# Mutating a nanobody against a DUF1904 domain-containing protein

Target sequence: MPHIVFRGITTEQLKHISKPLVEELAEICECGTDNFTLELPSSTFVFNGEEIEAFPLIEVKWFERGQEIRNRFAKAITTYVMDFGLPEVEVVFTVFTESAYYINGKHCAS

Starting nanobody, numbered sequentially like the target: DVQLQESGGGLVQAGGSLRLSCAASGSVDDFLAMGWWRQAPGKEREFVARIDDDGYTFLADSVKGRFTISIDSAENTLALQMNRLKPEDTAVYYCFAVKDRAYWGQGTQVTVSS

Computed backbone of the complex, before any changes:
Amino acid sequence: MPHIVFRGITTEQLKHISKPLVEELAEICECGTDNFTLELPSSTFVFNGEEIEAFPLIEVKWFERGQEIRNRFAKAITTYVMDFGLPEVEVVFTVFTESAYYINGKHCAS
Amino acid sequence: DVQLQESGGGLVQAGGSLRLSCAASGSVDDFLAMGWWRQAPGKEREFVARIDDDGYTFLADSVKGRFTISIDSAENTLALQMNRLKPEDTAVYYCFAVKDRAYWGQGTQVTVSS
Repeated sequence: MPHIVFRGITTEQLKHISKPLVEELAEICECGTDNFTLELPSSTFVFNGEEIEAFPLIEVKWFERGQEIRNRFAKAITTYVMDFGLPEVEVVFTVFTESAYYINGKHCAS
Repeated sequence: DVQLQESGGGLVQAGGSLRLSCAASGSVDDFLAMGWWRQAPGKEREFVARIDDDGYTFLADSVKGRFTISIDSAENTLALQMNRLKPEDTAVYYCFAVKDRAYWGQGTQVTVSS
């Protein structure tokens, strides 16, 4: 159940890449595309007391699948997002704990 | 500072084949990825295929089994072999390459007649 949070891109940019991106990530994970959630929250970037232009900062929240799959995810996300002409794309991973993830009141550990 | 030039587009009958090429001004080994998007009249650009610097490839579901993407190191070109073409494949095909940013070619027209 990867949950991918995008910052520093527009809604139209995310919509544009979302279909091929999710299809590729689902293939890498050997799962259905319905396992993916893409989110674009409102955000403000601040540096040295000033608002600055956002840069692509993507957080992948998932159940751990190992370094090789993680590398493939990060490269895929990076290549789709770099199409928008931004100089640096950052991808970070946050791992869910199965016993701490609940669906309809039931955790995923069993 | 990267220049991309597509070639190989044209008119072909349904069921036929075409091979697109994309020449790069720098070494193809310097890119993280190269690939193709396409745009039919009145539609948004659509992903077609990508090949990464480690040889991994991904193709859109609509072209899997019909198209093959490859890099020819001897020719320093990206290629897209398009087989069993359908009228739905009619579009302008754009080469792209990713390095420090994305670079795009001017596009080459592919027209598939019924």

All structures and binding effects here are computed rather than measured, so they may be mistaken.

## Y56S

Y56, in the nanobody's CDR2, rests against target R72. The model suggests that Y56S leaves affinity far lower than before. The mutant has no reliable docked position; serine is probably too short to replace the ring's contact.

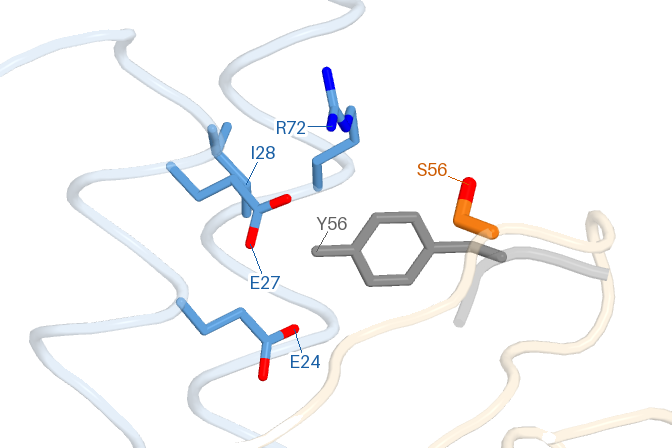
Y56S near target E24, E27, I28 and R72, with the old side chain gray, the new one orange and target residues blue. In every panel, a dashed line is a polar contact in that particular model; the description keeps to bonds found in a majority of the models.

## D52E

D52 in CDR2 forms a salt bridge with target R72 and touches K75. With D52E, predicted binding comes out weaker than for the incumbent, still the starting design.

Glutamate keeps both contacts but approaches target E24, and nanobody D54 loses its bridge to K75. Charge repulsion and that loss may outweigh new framework contacts with target H16 and D83.

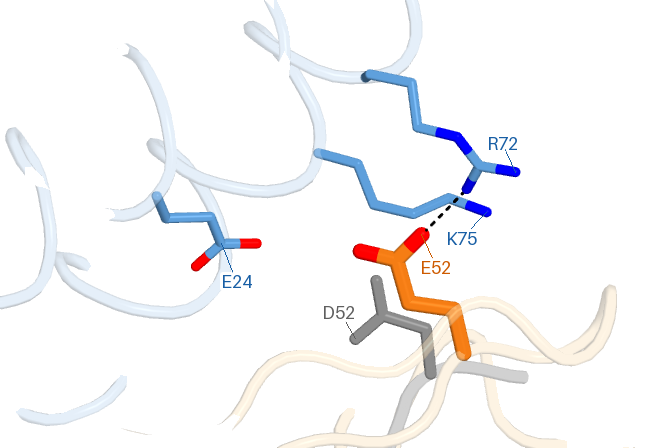
D52E beside target E24, R72 and K75.

## V98T and A102G

In CDR3, V98 leans on target M82 and A102 on target D83. Once V98T and A102G are introduced, the nanobody becomes a tighter binder in the model, and this mutant is the new incumbent.

T98 still meets M82, while G102 makes a backbone-to-backbone hydrogen bond with it. Glycine's flexibility may let the loop settle closer, though neither mutation is tested alone.

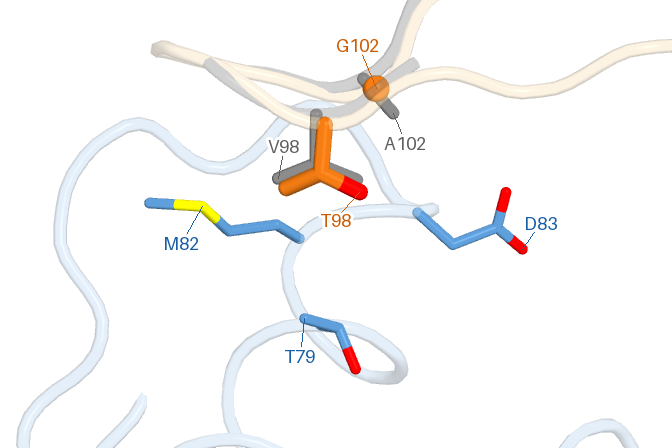
V98T and A102G with target T79, M82 and D83.

## F58Y and T98I

F58 in CDR2 lies across target E23, E24 and E27, and T98 touches target M82. The predicted grip of the F58Y/T98I mutant loosens sharply.

Y58 shifts to E24 and I28, while I98 stays on M82. The displaced ring or the bulkier residue at 98 could be responsible.

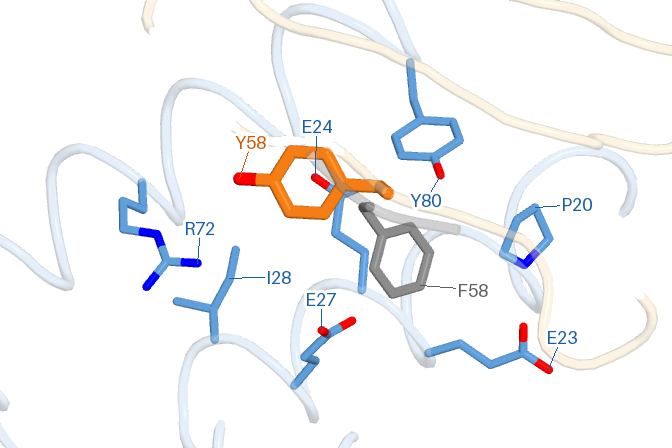
F58Y among target P20, E23, E24, E27, I28, R72 and Y80.

## Y56R

Y56R replaces the ring lying against target R72 with a positive side chain. In this mutant, the modelled interaction is weakened.

R56 still reaches R72, but the two like charges probably repel. Nanobody D52 also ends up near target E24. Arginine's length may explain why it fares less badly than serine.

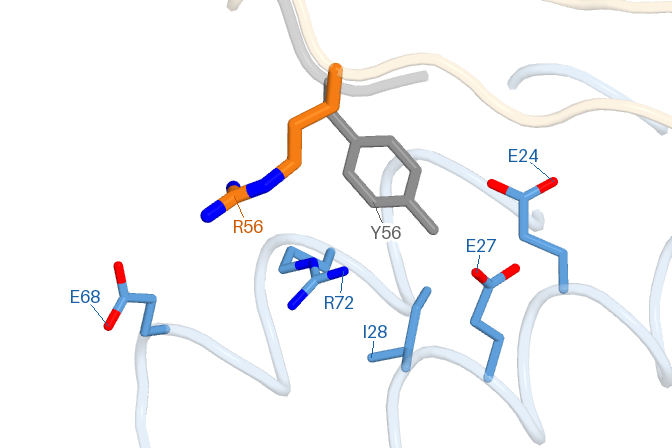
Y56R with target E24, E27, I28, E68 and R72.

## F58R

F58R puts arginine where the ring covers target E23, E24 and E27. With it, predicted affinity falls steeply.

The model cannot place the mutant with confidence. A positive charge looks like a natural partner for three glutamates, and no contacts are available to explain why it does so poorly.

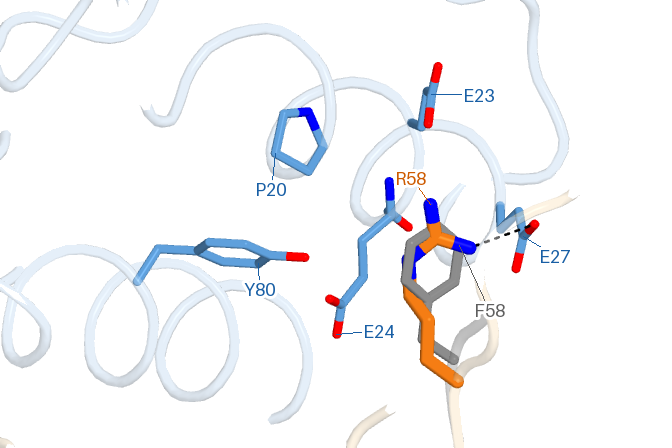
F58R near target P20, E23, E24, E27 and Y80.

## D52E and Y56P

In the incumbent, D52 touches target K75 and Y56 touches target R72. The model suggests that D52E with Y56P leaves affinity much lower.

No dependable complex emerges. D52E was already unfavorable in the starting design, and proline both removes the ring and may distort the CDR2 backbone.

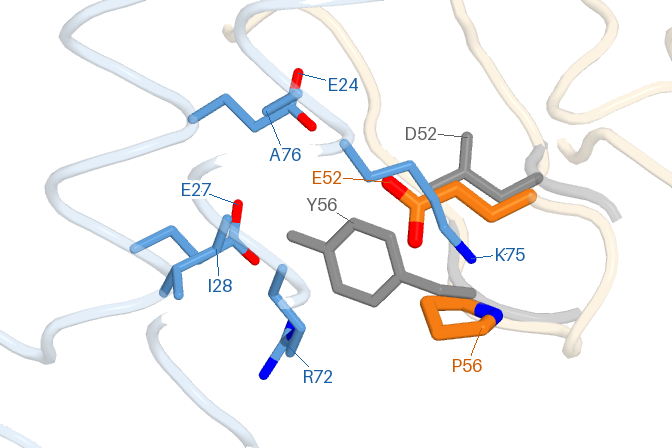
D52E and Y56P with target E24, E27, I28, R72, K75 and A76.

## F58R and R101V

F58 covers the target's three glutamates, and R101 in CDR3 contacts G85 in a target loop. With F58R and R101V, computed binding comes out far weaker than for the incumbent.

The binding position is uncertain. F58R does this by itself, so we learn little about R101V.

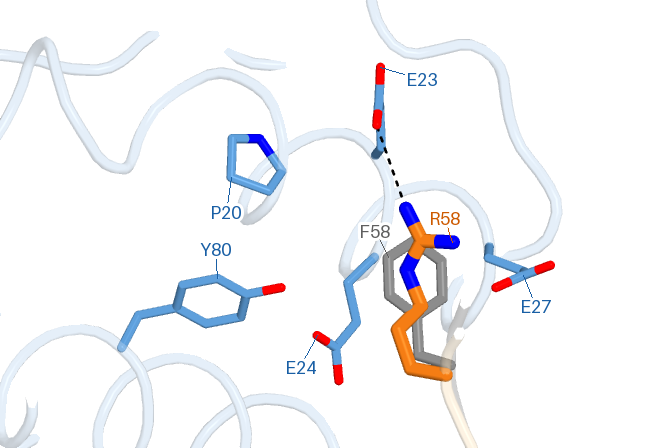
F58R, one of the pair, near target P20, E23, E24, E27 and Y80.

## D100L

D100 in CDR3 only grazes target M82, L86 and P87. Once D100L is introduced, the nanobody becomes a much weaker binder in the model.

It has no convincing docked arrangement, which such faint contacts do not explain. Perhaps the aspartate helps shape the loop.

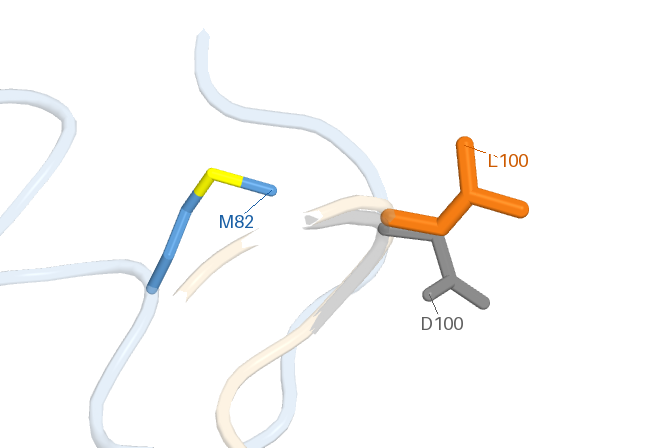
D100L beside target M82.

## F58M and F96Y

F58 spans target E23, E24 and E27, while F96 in CDR3 sits against target D83. The predicted grip of the F58M/F96Y mutant loosens greatly.

M58 keeps E23 and E24 but misses E27, and Y96 stays on D83. Nanobody Y56 and D52 both come near E24, the latter a possible source of repulsion. The two mutations' effects cannot be separated.

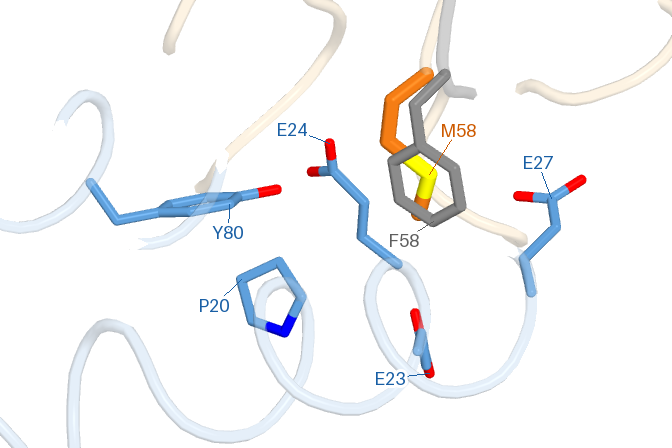
F58M with target P20, E23, E24, E27 and Y80.

## R50V

R50 in CDR2 makes a salt bridge with target E24 and lies against T79. In the R50V mutant, the modelled interaction is severely weakened.

The model finds no trustworthy binding position. Short, uncharged valine cannot form the bridge, suggesting that this site needs reach and positive charge.

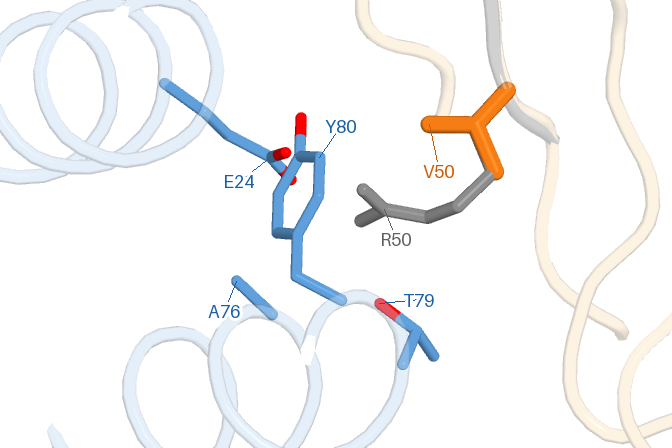
R50V, overlaid on the earlier design's pose, with target E24, A76, T79 and Y80.

## F58R and G102K

F58 rests on the target's glutamates, and G102 shares a backbone hydrogen bond with target M82. With F58R and G102K, predicted affinity falls a long way.

As with every F58R mutant, the docking is unreliable, so any effect of lysine at 102 is masked.

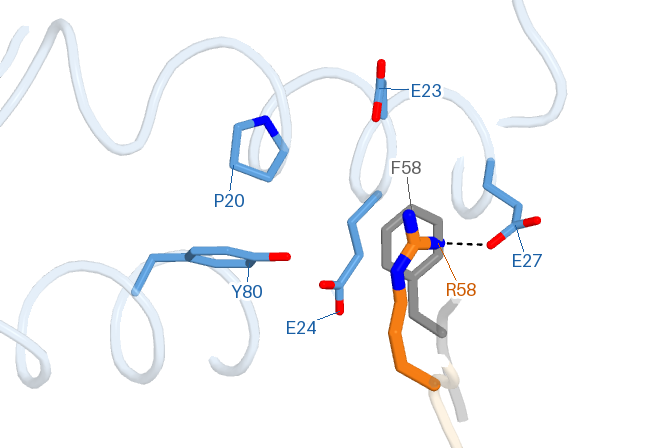
F58R, the CDR2 half of this pair, near target P20, E23, E24, E27 and Y80.

## L32M and D54V

L32 in CDR1 touches target K75 and T79, and D54 in CDR2 forms a salt bridge with K75. The model suggests that L32M with D54V leaves affinity about where it was, so the incumbent stays.

M32 contacts K75 and T78, while V54 hardly reaches K75. Nanobody D52 takes over the salt bridge, which may compensate, along with new contacts from R50 to target Y80 and T98 to target T79.

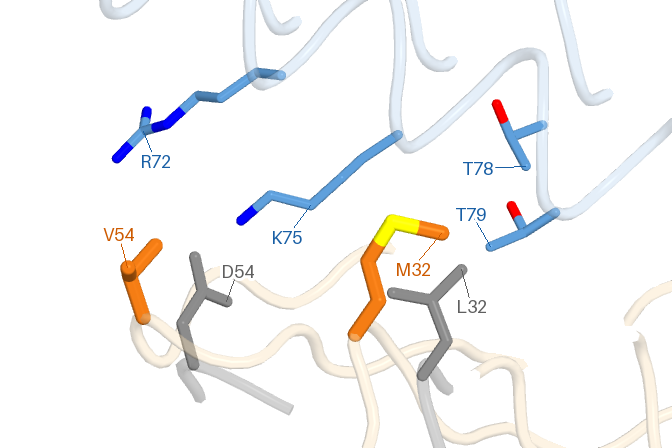
L32M and D54V with target R72, K75, T78 and T79.

## F58S and F96N

These mutations remove two rings: F58 from target E23, E24 and E27, and F96 from target D83. With F58S and F96N, predicted binding comes out about equal to the incumbent's, and neither is carried forward.

S58 touches only E24, but N96 hydrogen-bonds to D83 and nanobody D52 gains a bridge to target K75. These polar contacts may offset the lost packing, so the ring at 58 appears dispensable in at least one setting.

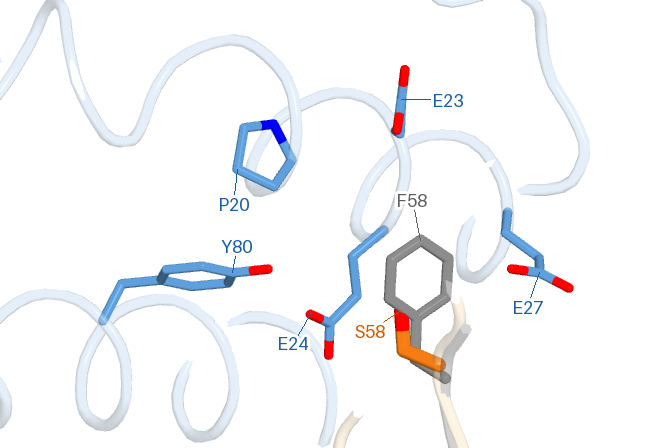
F58S near target P20, E23, E24, E27 and Y80.

## R50K

R50K exchanges one positive side chain for another at the position that bridges to target E24 and touches T79. Once it is introduced, the nanobody becomes a tighter binder in the model, and this mutant takes over as incumbent.

K50 keeps the salt bridge, hydrogen-bonds to T79 and nestles against Y80. Nanobody L32 also reaches target T78. Lysine probably fits more neatly than arginine while retaining the charge that valine lacked.

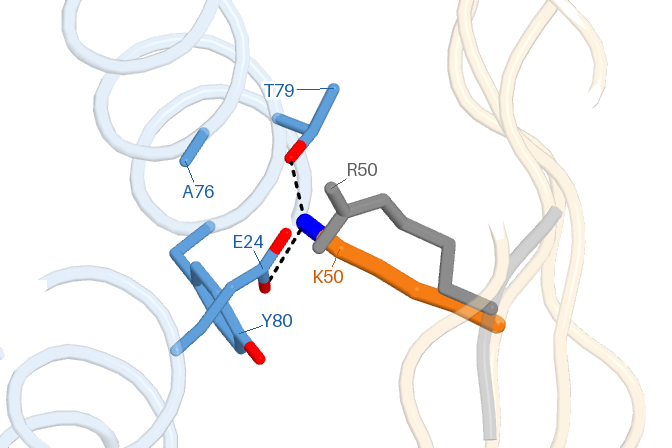
R50K with target E24, A76, T79 and Y80.

## D54S and F58V

D54 pairs with target K75, and F58 covers target E23, E24 and E27. The predicted grip of the D54S/F58V mutant loosens dramatically.

S54 scarcely meets K75, V58 retains only E24, and nanobody L32 loses target T78, although framework E44 gains a hydrogen bond to target H16. Earlier mutants tolerated losses at 54 or 58, but there D52 gained a bridge to K75. Its failure to do so here may matter.

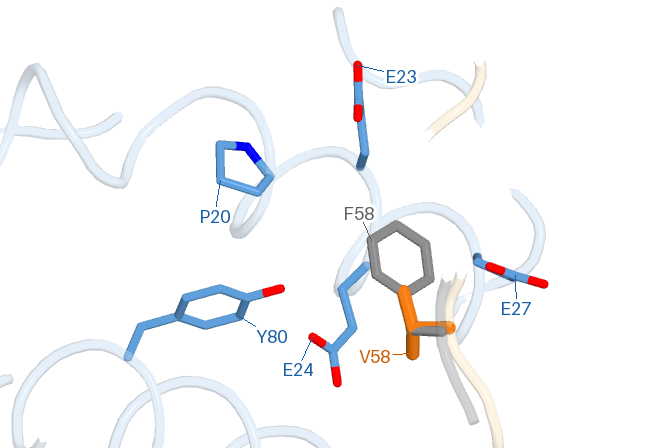
F58V near target P20, E23, E24, E27 and Y80.

## The final design

The best design carries R50K, V98T and A102G. It is predicted to bind far better than the starting nanobody, with moderate confidence in the interface.

Final sequence: DVQLQESGGGLVQAGGSLRLSCAASGSVDDFLAMGWWRQAPGKEREFVAKIDDDGYTFLADSVKGRFTISIDSAENTLALQMNRLKPEDTAVYYCFATKDRGYWGQGTQVTVSS

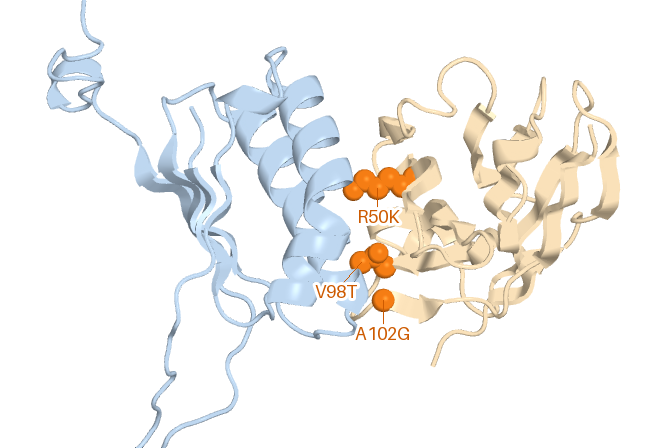
The final complex, with the target pale blue, the nanobody pale orange and side chains that differ from the start as orange spheres.

## What this target wants

The predictions favor a long, positive side chain at nanobody position 50, with lysine best of those tried, bridging to target E24 beside T79 and Y80. They favor tyrosine at 56 against target R72, and an aspartate in CDR2 paired with target K75. Phenylalanine is the safest choice at 58, although serine is tolerated alongside F96N.

In CDR3, they favor T98 and G102 together against target M82, with aspartate kept at 100. Framework W37 and F47 flank target Y80, W104 meets target D83 and K64 pairs with target E27, though none of these was varied.

The predictions argue against like charges close together, as with E52 near target E24 or R56 near target R72. They also disfavor valine at 50, serine at 56, leucine at 100 and arginine at 58, however inviting the target's glutamates look.